# Shaping a minibinder against a Comamonas helix-turn-helix protein

The target was a helix-turn-helix protein from Comamonas, possibly one domain of a larger chain. Its site combined helical surfaces and loops, offering hydrophobic side chains, exposed backbone and a positively charged arginine.

Target sequence: MIETPFQKHSDTSRSAAEAIADVAHTFKAKVLDAIQKAGVHGMTDEECARQLLLDPNTQRPRRVKLVEEKLVVDSGQRRKTLGGRNAIVWVSAQFKGNA

Starting minibinder, 94 residues: ETLKEALKRIVEYMKNKYKREGGGPKEVFFRLQRAQEIIEYIYEQIEDNLKNLSKEKIEKIFEEARKKAKRKKVSKEDIEEVIEMFRNWIKSQQ

This is the structural model for those sequences.
């Protein structure tokens, strides 16, 4: 018999195993999920891309679409990027009244 | 099968292919991310044009996807498999 089934492994790299488990979601869905889980604290684009291990050019367009769809909003807060620039802190729209 | 369900199936197919090809989890993750960028491009172009999806528009979408695949270092074999899966989905809707 040709060996074709994937073998299940004990997770030796939690980050890699989590990333593989998330593959069924679109990048937009992954970005929304991360921002939702950040609650009222929210996320900048840099923080989100870092957490999801996404290229900034992959993450940012999806956040733009989420804002257009009114699922993500500017919290009014700013946090500094690693480069020292102030960045918008994005929150899920469900936390709009709580901000 | 909806277009969104096809997207998920195509991504899962490529994930399983890359796992079978023997890369470690980190390599599979980044190979899949590069391929999924192209898969989502095709998905979005088809979705945006669902009301008026001519054969000419479909082939233009696929040609742009091939150009993106070359820039993102997704192999010719992989992009052609992805394109064929989308073609088969389109045929199934006619």
């Amino acid at each position: 018999m040709i060996e074709t089934p994937f073998q299940k492994h004990s997770d030796t790299s939690r980050s890699a195993a989590e990333a593989i488990a998330d593959v069924a979601h679109t990048f937009k869905a992954k970005v929304l999920d991360a921002i939702q889980k950040a609650g009222v604290h929210g996320m900048t684009d840099e923080e989100c891309a870092r957490q999801l291990l996404l290229d900034p050019n992959t993450q940012r367009p999806r956040r733009v679409k989420l804002v257009e769809e009114k699922l993500v909003v500017d919290s009014g807060q700013r946090r500094k990027t690693l480069g020292g620039r102030n960045a918008i802190v994005w929150v899920s729209a469900q936390f709009k009244g709580n901000a | 099968e909806t277009l969104k369900e096809a997207l998920k199936r195509i991504v899962e197919y490529m994930k399983n292919k890359y796992k079978r090809e023997g890369g470690g989890p980190k390599e599979v993750f980044f190979r899949l991310q590069r391929a999924q960028e192209i898969i989502e491009y095709i998905y979005e172009q088809i979705e945006d044009n669902l009301k008026n999806l001519s054969k000419e528009k479909i082939e233009k979408i696929f040609e742009e996807a091939r150009k993106k695949a070359k820039r993102k270092k997704v192999s010719k074999e992989d992009i052609e498999e992805v394109i064929e899966m989308f073609r088969n989905w389109i045929k199934s809707q006619q």

All structures and outcomes described here were computed, so effects on binding are predictions rather than measurements.

At the start, the binder's second helix supplied most of the interface, lying against target V23, H25 to F27, L53, L54, T58 and R62. From the first helix, binder K15 reached target I20. Each round applied mutations chosen by a script to the current lead, the best design up to that point. Below, target residues are always labelled as such, and all others belong to the binder.

## The middle of helix 2 and its surroundings

Round 1 made Q33N in helix 2, where the glutamine had rested against target F27 and L54 and hydrogen-bonded to the backbone of target L53. The variant ranked better and became the current lead. The binder shifted, and N33 kept only the contact with target F27. Asparagine is one methylene shorter, which may have let the helix settle more comfortably.

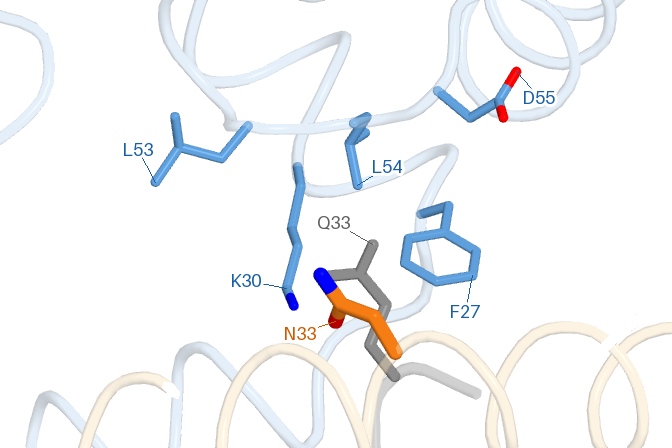
Q33N near target F27, L53 and L54, with the old side chain in gray, the new one in orange and target residues in blue. Each close-up shows one of several predicted models, with close polar atoms joined by dashes; the text counts only contacts that most of the models share.

Round 2 paired E12N in helix 1 with E40D in helix 2. E12 had no steady partner, whereas E40 lay against target T26 and F27, hydrogen-bonded to the latter's backbone and formed a salt bridge with target R62. The pair ranked far worse. No reliable complex was predicted, and the effects of the mutations could not be separated.

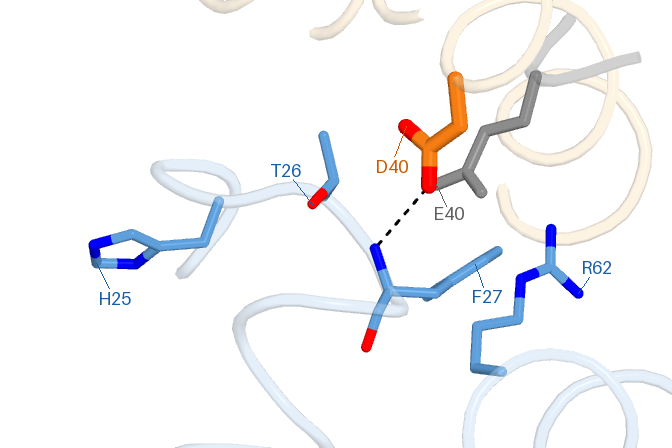
E40D beside target T26, F27 and R62.

Round 3 combined E40D with F30L, which replaced a helix 2 ring that only grazed target L53. This design also ranked far worse, with no dependable placement on the target. A shorter acid might have struggled to reach target R62, but E40D had not been tested alone.

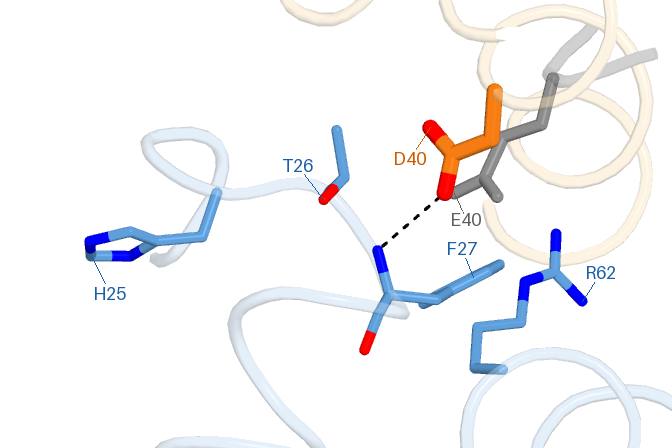
E40D with target H25, T26, F27 and R62.

Round 4 brought together L7F and V11Y in helix 1 and I38P and E40D in helix 2. L7 had only brushed target T26, V11 and I38 lacked steady contacts, and E40 held target T26, F27 and R62. The combination ranked better, and all four mutations were carried forward.

In a shifted pose, F7 lay along target A24, H25 and T26, Y11 met target A24, and K15 gained hydrogen bonds to the target backbone. D40 kept its hold on target T26 and F27, though both it and E37 were now without salt bridges to target R62. The new rings plausibly compensated by engaging helix 1. Proline usually disturbs a helix, and P38, still without a steady contact, had no clear role.

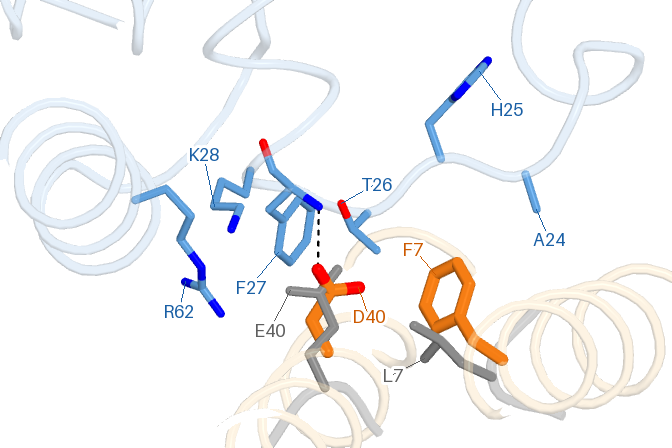
E40D and L7F near target A24, H25, T26, F27 and R62.

## The polar face of helix 2 and nearby contacts

Round 5 introduced K15A and E37R. K15 had hydrogen-bonded to the backbone of target I20 and D22. E37 had touched target F27 and hydrogen-bonded to target T58, close to the like charge of target D55. The result ranked far worse, and no convincing complex emerged. Alanine could not supply the lysine's hydrogen bonds, and arginine may have been repelled by target R62.

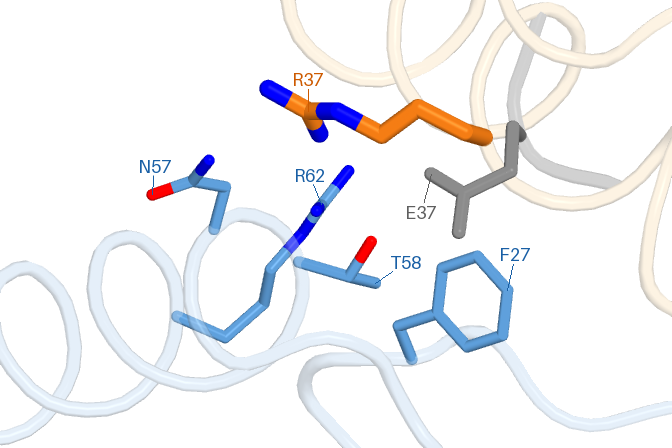
E37R laid onto the earlier design's pose, near target F27, T58 and R62.

Round 6 tried K26L, at a helix 2 position that skimmed target A16, with D40E, lengthening the acid beside target T26 and F27. It ranked far worse than the current lead. L26 found no steady partner. E40 and E37 both regained salt bridges to target R62, while E44 lost its own, F7 left target A24 and P25 left target A16. These exchanges did not clearly explain so large a drop, but restored salt bridges evidently did not guarantee a better design.

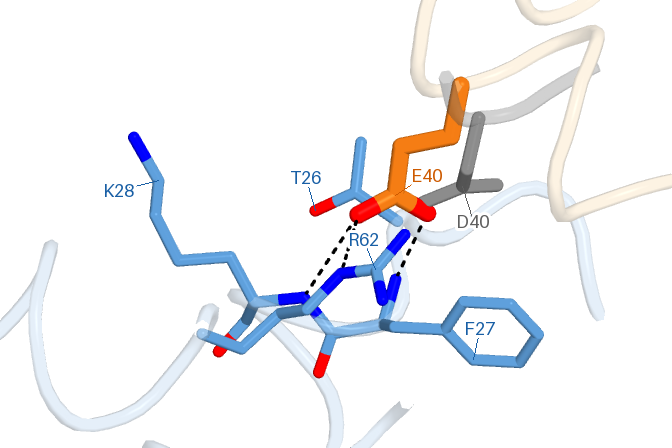
D40E beside target T26, F27 and R62.

In round 7 the mutations were Y11F, E37N, D40W and E44Y. Y11 had touched target A24, while the helix 2 acids engaged target T26, F27, T58 and, through E44, R62. The variant ranked far worse and could not be placed reliably. Stripping these acids from around an arginine was a likely cost, as was the bulk of tryptophan.

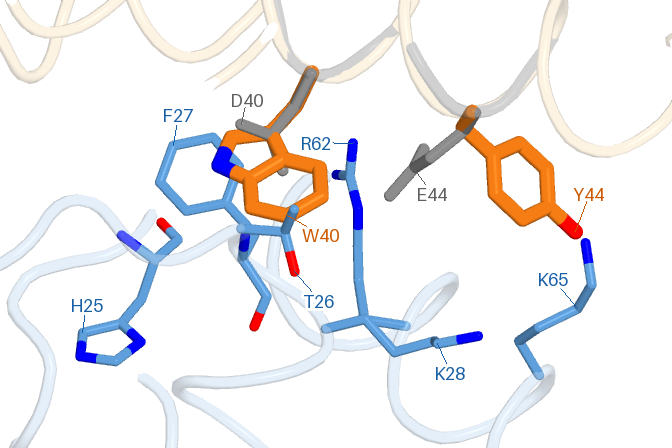
D40W and E44Y overlaid on the earlier pose, with target T26, F27 and R62.

Round 8 made F7P, F29R, D40N and K72E. F7 and D40 had contacted the target stretch from A24 to F27, F29 had covered target A16, A19, I20 and L53, and K72 in helix 3 had paired with target D55. This set ranked far worse, leaving no trustworthy pose. Possible causes included a proline in helix 1 and a charge on a hydrophobic patch.

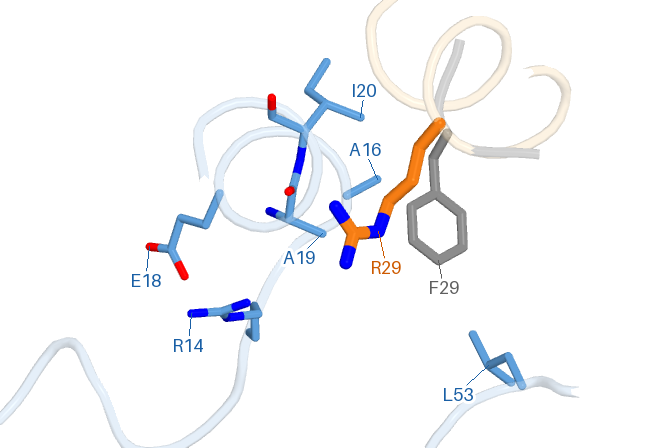
F29R overlaid on the earlier pose, among target A16, A19, I20 and L53.

Round 9 tested N33R with D40S. In the current lead, N33 hydrogen-bonded to the backbone of target L53, and D40 to that of target F27. The ranking was far worse, and the binder's position was uncertain. Arginine may have been too long for its space, or serine too short to replace the aspartate.

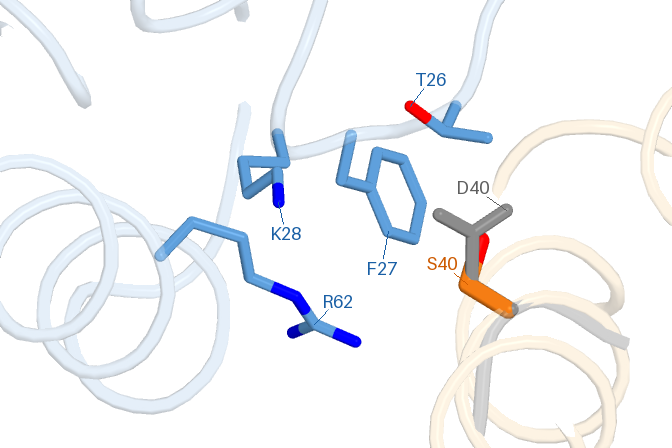
D40S laid onto the earlier pose beside target T26 and F27.

## Helices 1 and 2 around the target loop

Round 10 changed a single helix 1 residue, K8Y, where the lysine had leaned on target A24. The design ranked far worse. With no credible complex to inspect, one inference was that a rigid ring fitted poorly where a flexible chain had lain against the loop.

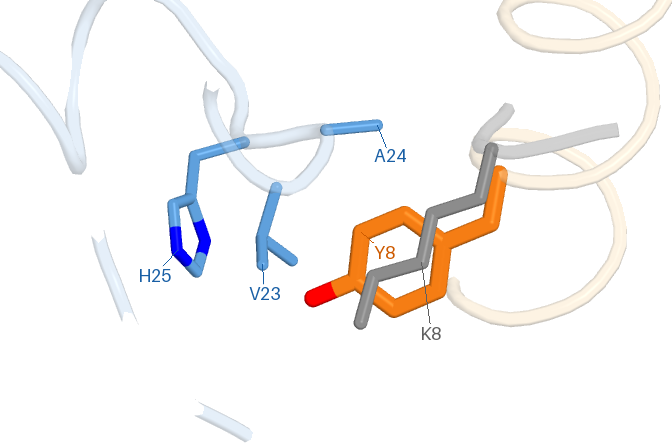
K8Y next to target V23, A24 and H25.

Round 11 combined E12N with Q45E in helix 2. E12 had lightly touched target D22 and A24, and Q45 had no lasting contact. Ranking better, this variant took over as the current lead. N12 only grazed target A24 and E45 had no steady partner, but the pose shifted. Y11 gained packing against target A21 and V23 and a hydrogen bond to the former's backbone, while F7 left target A24 and K15 left target I20. Removing a negative charge near target D22 may have helped, although neither mutation was isolated.

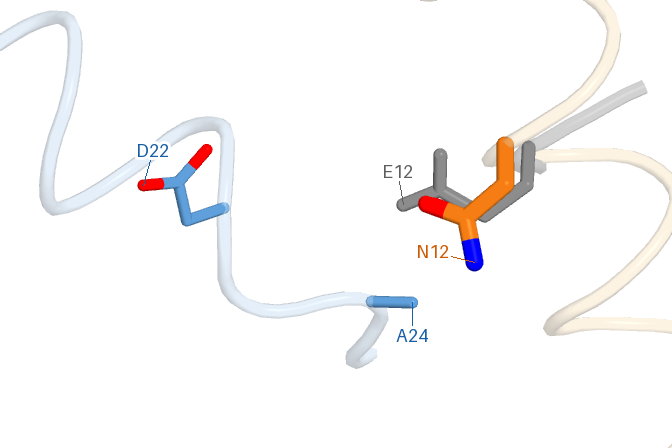
E12N near target D22 and A24.

Round 12 made D40Y alone, replacing the acid that touched target T26 and hydrogen-bonded to the backbone of target F27. It ranked far worse. The binder adopted a different pose, with Y40 against target H25, T26 and F27 and hydrogen-bonded to the backbone of target D22. The ring apparently could not take the small acid's place in the existing arrangement.

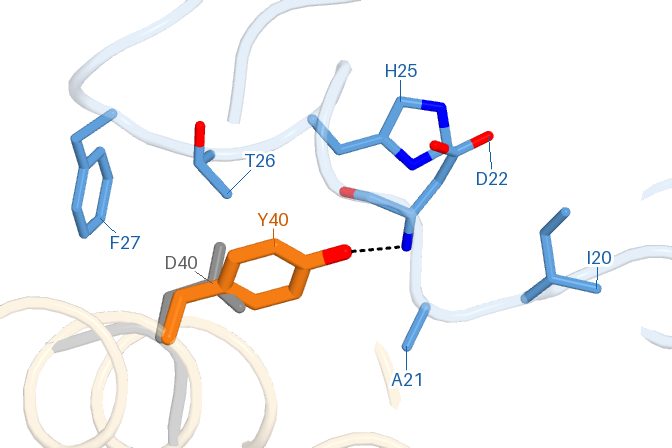
D40Y with the old binder laid onto the new pose, near target D22, H25, T26 and F27.

Round 13 introduced K8E, N12G, F29M and E37A. K8 and, faintly, N12 had touched target A24, and F29 had covered target A17, I20 and L53. E37 had engaged target F27, T58 and, once again, R62. Together the mutations ranked far worse.

In the shifted complex, E8 hydrogen-bonded to target A24 and H25, but G12 and M29 had no steady contacts, A37 scarcely reached target F27, and Y11 left target A21 and V23. New bonds at the loop seemingly could not repay the losses elsewhere.

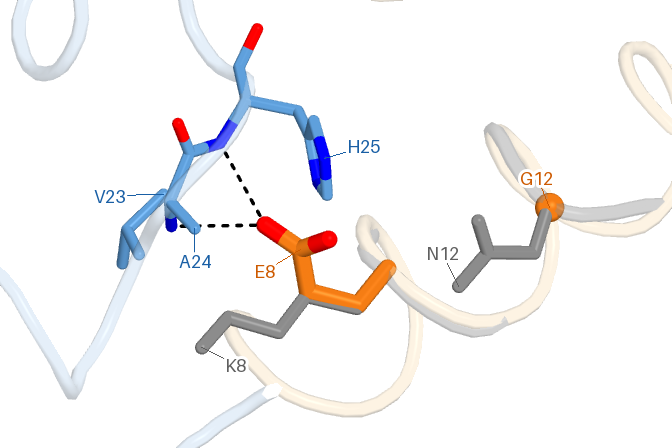
K8E and N12G near target V23, A24 and H25, with the old binder laid onto the new pose.

Round 14 joined K8E and N12G, beside target A24, with Y11S and F29Q. Y11 had spanned target A21, V23 and A24, hydrogen-bonding to the backbone there and to target K30, while F29 occupied its hydrophobic patch. This design ranked far worse too, and gave no reliable pose. Exchanging both rings for smaller polar groups probably removed important packing.

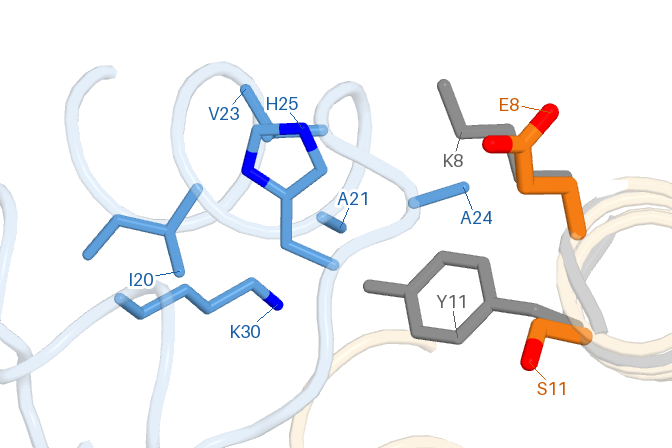
Y11S and K8E overlaid on the earlier pose, with target A21, V23, A24 and K30.

## The N-terminal half of helix 2 and its neighbours

Round 15 paired V28I, at a position without steady contacts, with E37Q, at the acid facing target F27, T58 and R62. The pair ranked far worse, with no well-defined complex. Glutamine keeps the shape of glutamate but not its charge, so the loss of the salt bridge was a plausible cause, though V28I may have contributed.

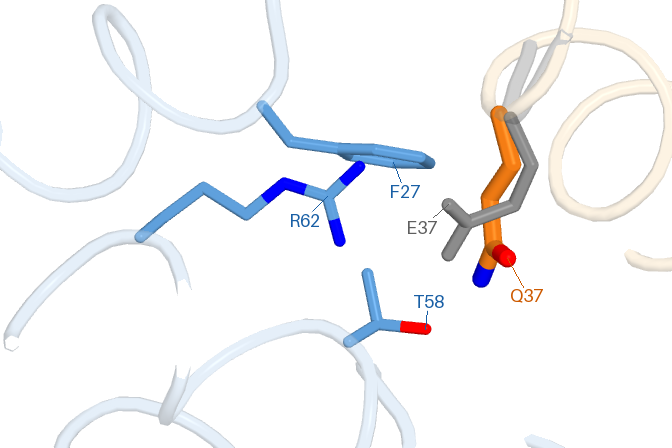
E37Q laid onto the earlier pose, facing target F27, T58 and R62.

Round 16 made F7M and N33Q. F7 had rested on target H25 and T26, and N33 on target F27. The variant ranked far worse and found no dependable position. This agreed with the preference for the shorter amide in round 1, but losing the flat ring of F7 could also have mattered.

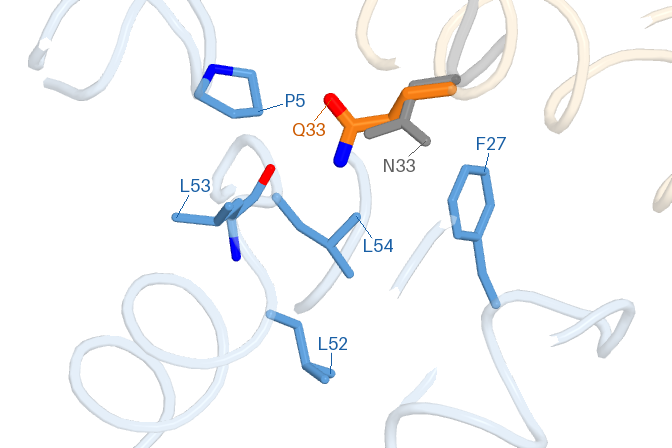
N33Q overlaid on the earlier pose, near target F27, L53 and L54.

Round 17 combined V28T in helix 2 with K73G in a binder loop. Neither old residue had consistently touched the target. The design ranked better, and both mutations entered the current lead. The new residues made no steady contacts either, so the interface did not explain the gain.

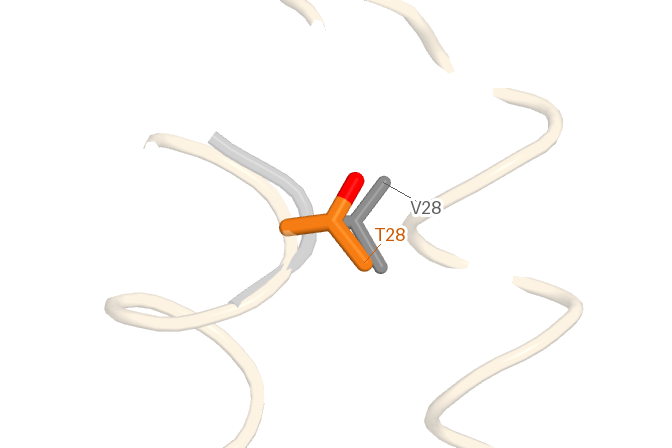
V28T, with no target residue close enough to be drawn.

Round 18 tried K26E, F29Y, E37R and E44H. K26 had no steady partner, and E44 now only skimmed target T26 and K28. F29 sat on target A17, I20 and L53, and E37 was paired with target R62. A far worse ranking followed, without a credible pose. As in round 5, arginine may have met a like charge, and the tyrosine hydroxyl may have suited the hydrophobic patch poorly.

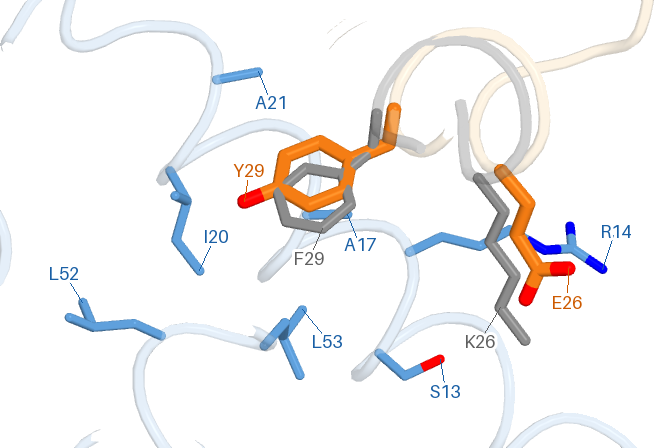
F29Y and K26E overlaid on the earlier pose, near target A17, I20 and L53.

Round 19 made L32F, enlarging a helix 2 residue that had nestled against target A21. It ranked far worse, and no reliable complex was predicted. Both side chains are hydrophobic, so size or shape was the likely problem.

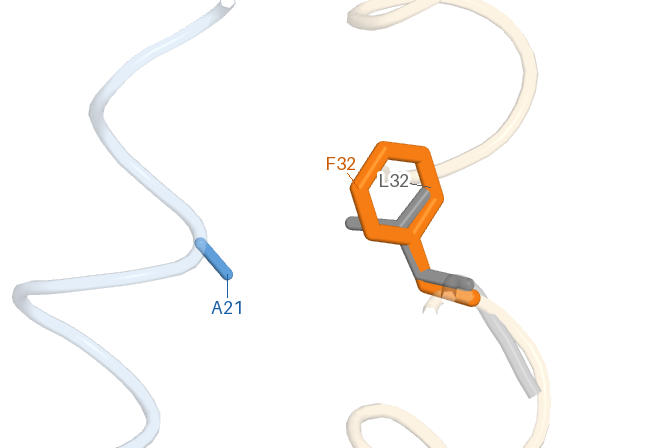
L32F laid onto the earlier pose beside target A21.

## The interface as a whole

The best design came from round 17 and carried L7F, V11Y, E12N, V28T, Q33N, I38P, E40D, Q45E and K73G. It ranked far better than the start, and its interface was predicted with confidence.

Final sequence: ETLKEAFKRIYNYMKNKYKREGGGPKETFFRLNRAQEPIDYIYEEIEDNLKNLSKEKIEKIFEEARKKAKRKGVSKEDIEEVIEMFRNWIKSQQ

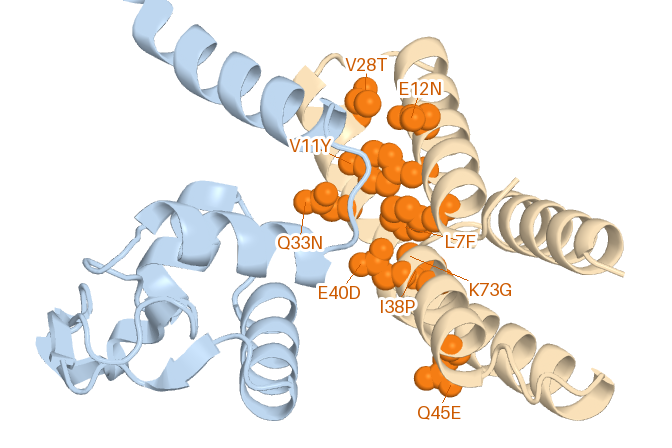
The whole final complex, with the target in pale blue, the binder in pale orange and side chains that differ from the start as orange spheres.

The predictions favored a binder that held the target loop with both helix 1 and helix 2. On helix 1, this meant aromatic rings, with F7 against target H25 and T26, and Y11 across target A21 to A24 and hydrogen-bonded to target K30. Flexible lysines accompanied them, K8 on target A24 and K15 paired with target D22.

On helix 2, they favored a nonpolar ring at 29 for target A17, I20 and L53, and leucine over phenylalanine at 32. Polar side chains surrounded target F27: a short amide at 33, Q36 bonded to the backbone of target H25, glutamate at 37 for target T58 and R62, and an acid at 40 for the backbone of target F27. Aspartate was favored there only in designs that also carried F7, Y11 and P38. P25 and Y43 extended the packing to target E18 and T26, respectively.

The clearest changes to avoid, each tested alone, were aromatic replacements at 8, 32 and 40. The predictions also went against every design that removed the charge at 37 or replaced the established rings at 7, 11 or 29, although those lessons came from combined mutations and were less certain.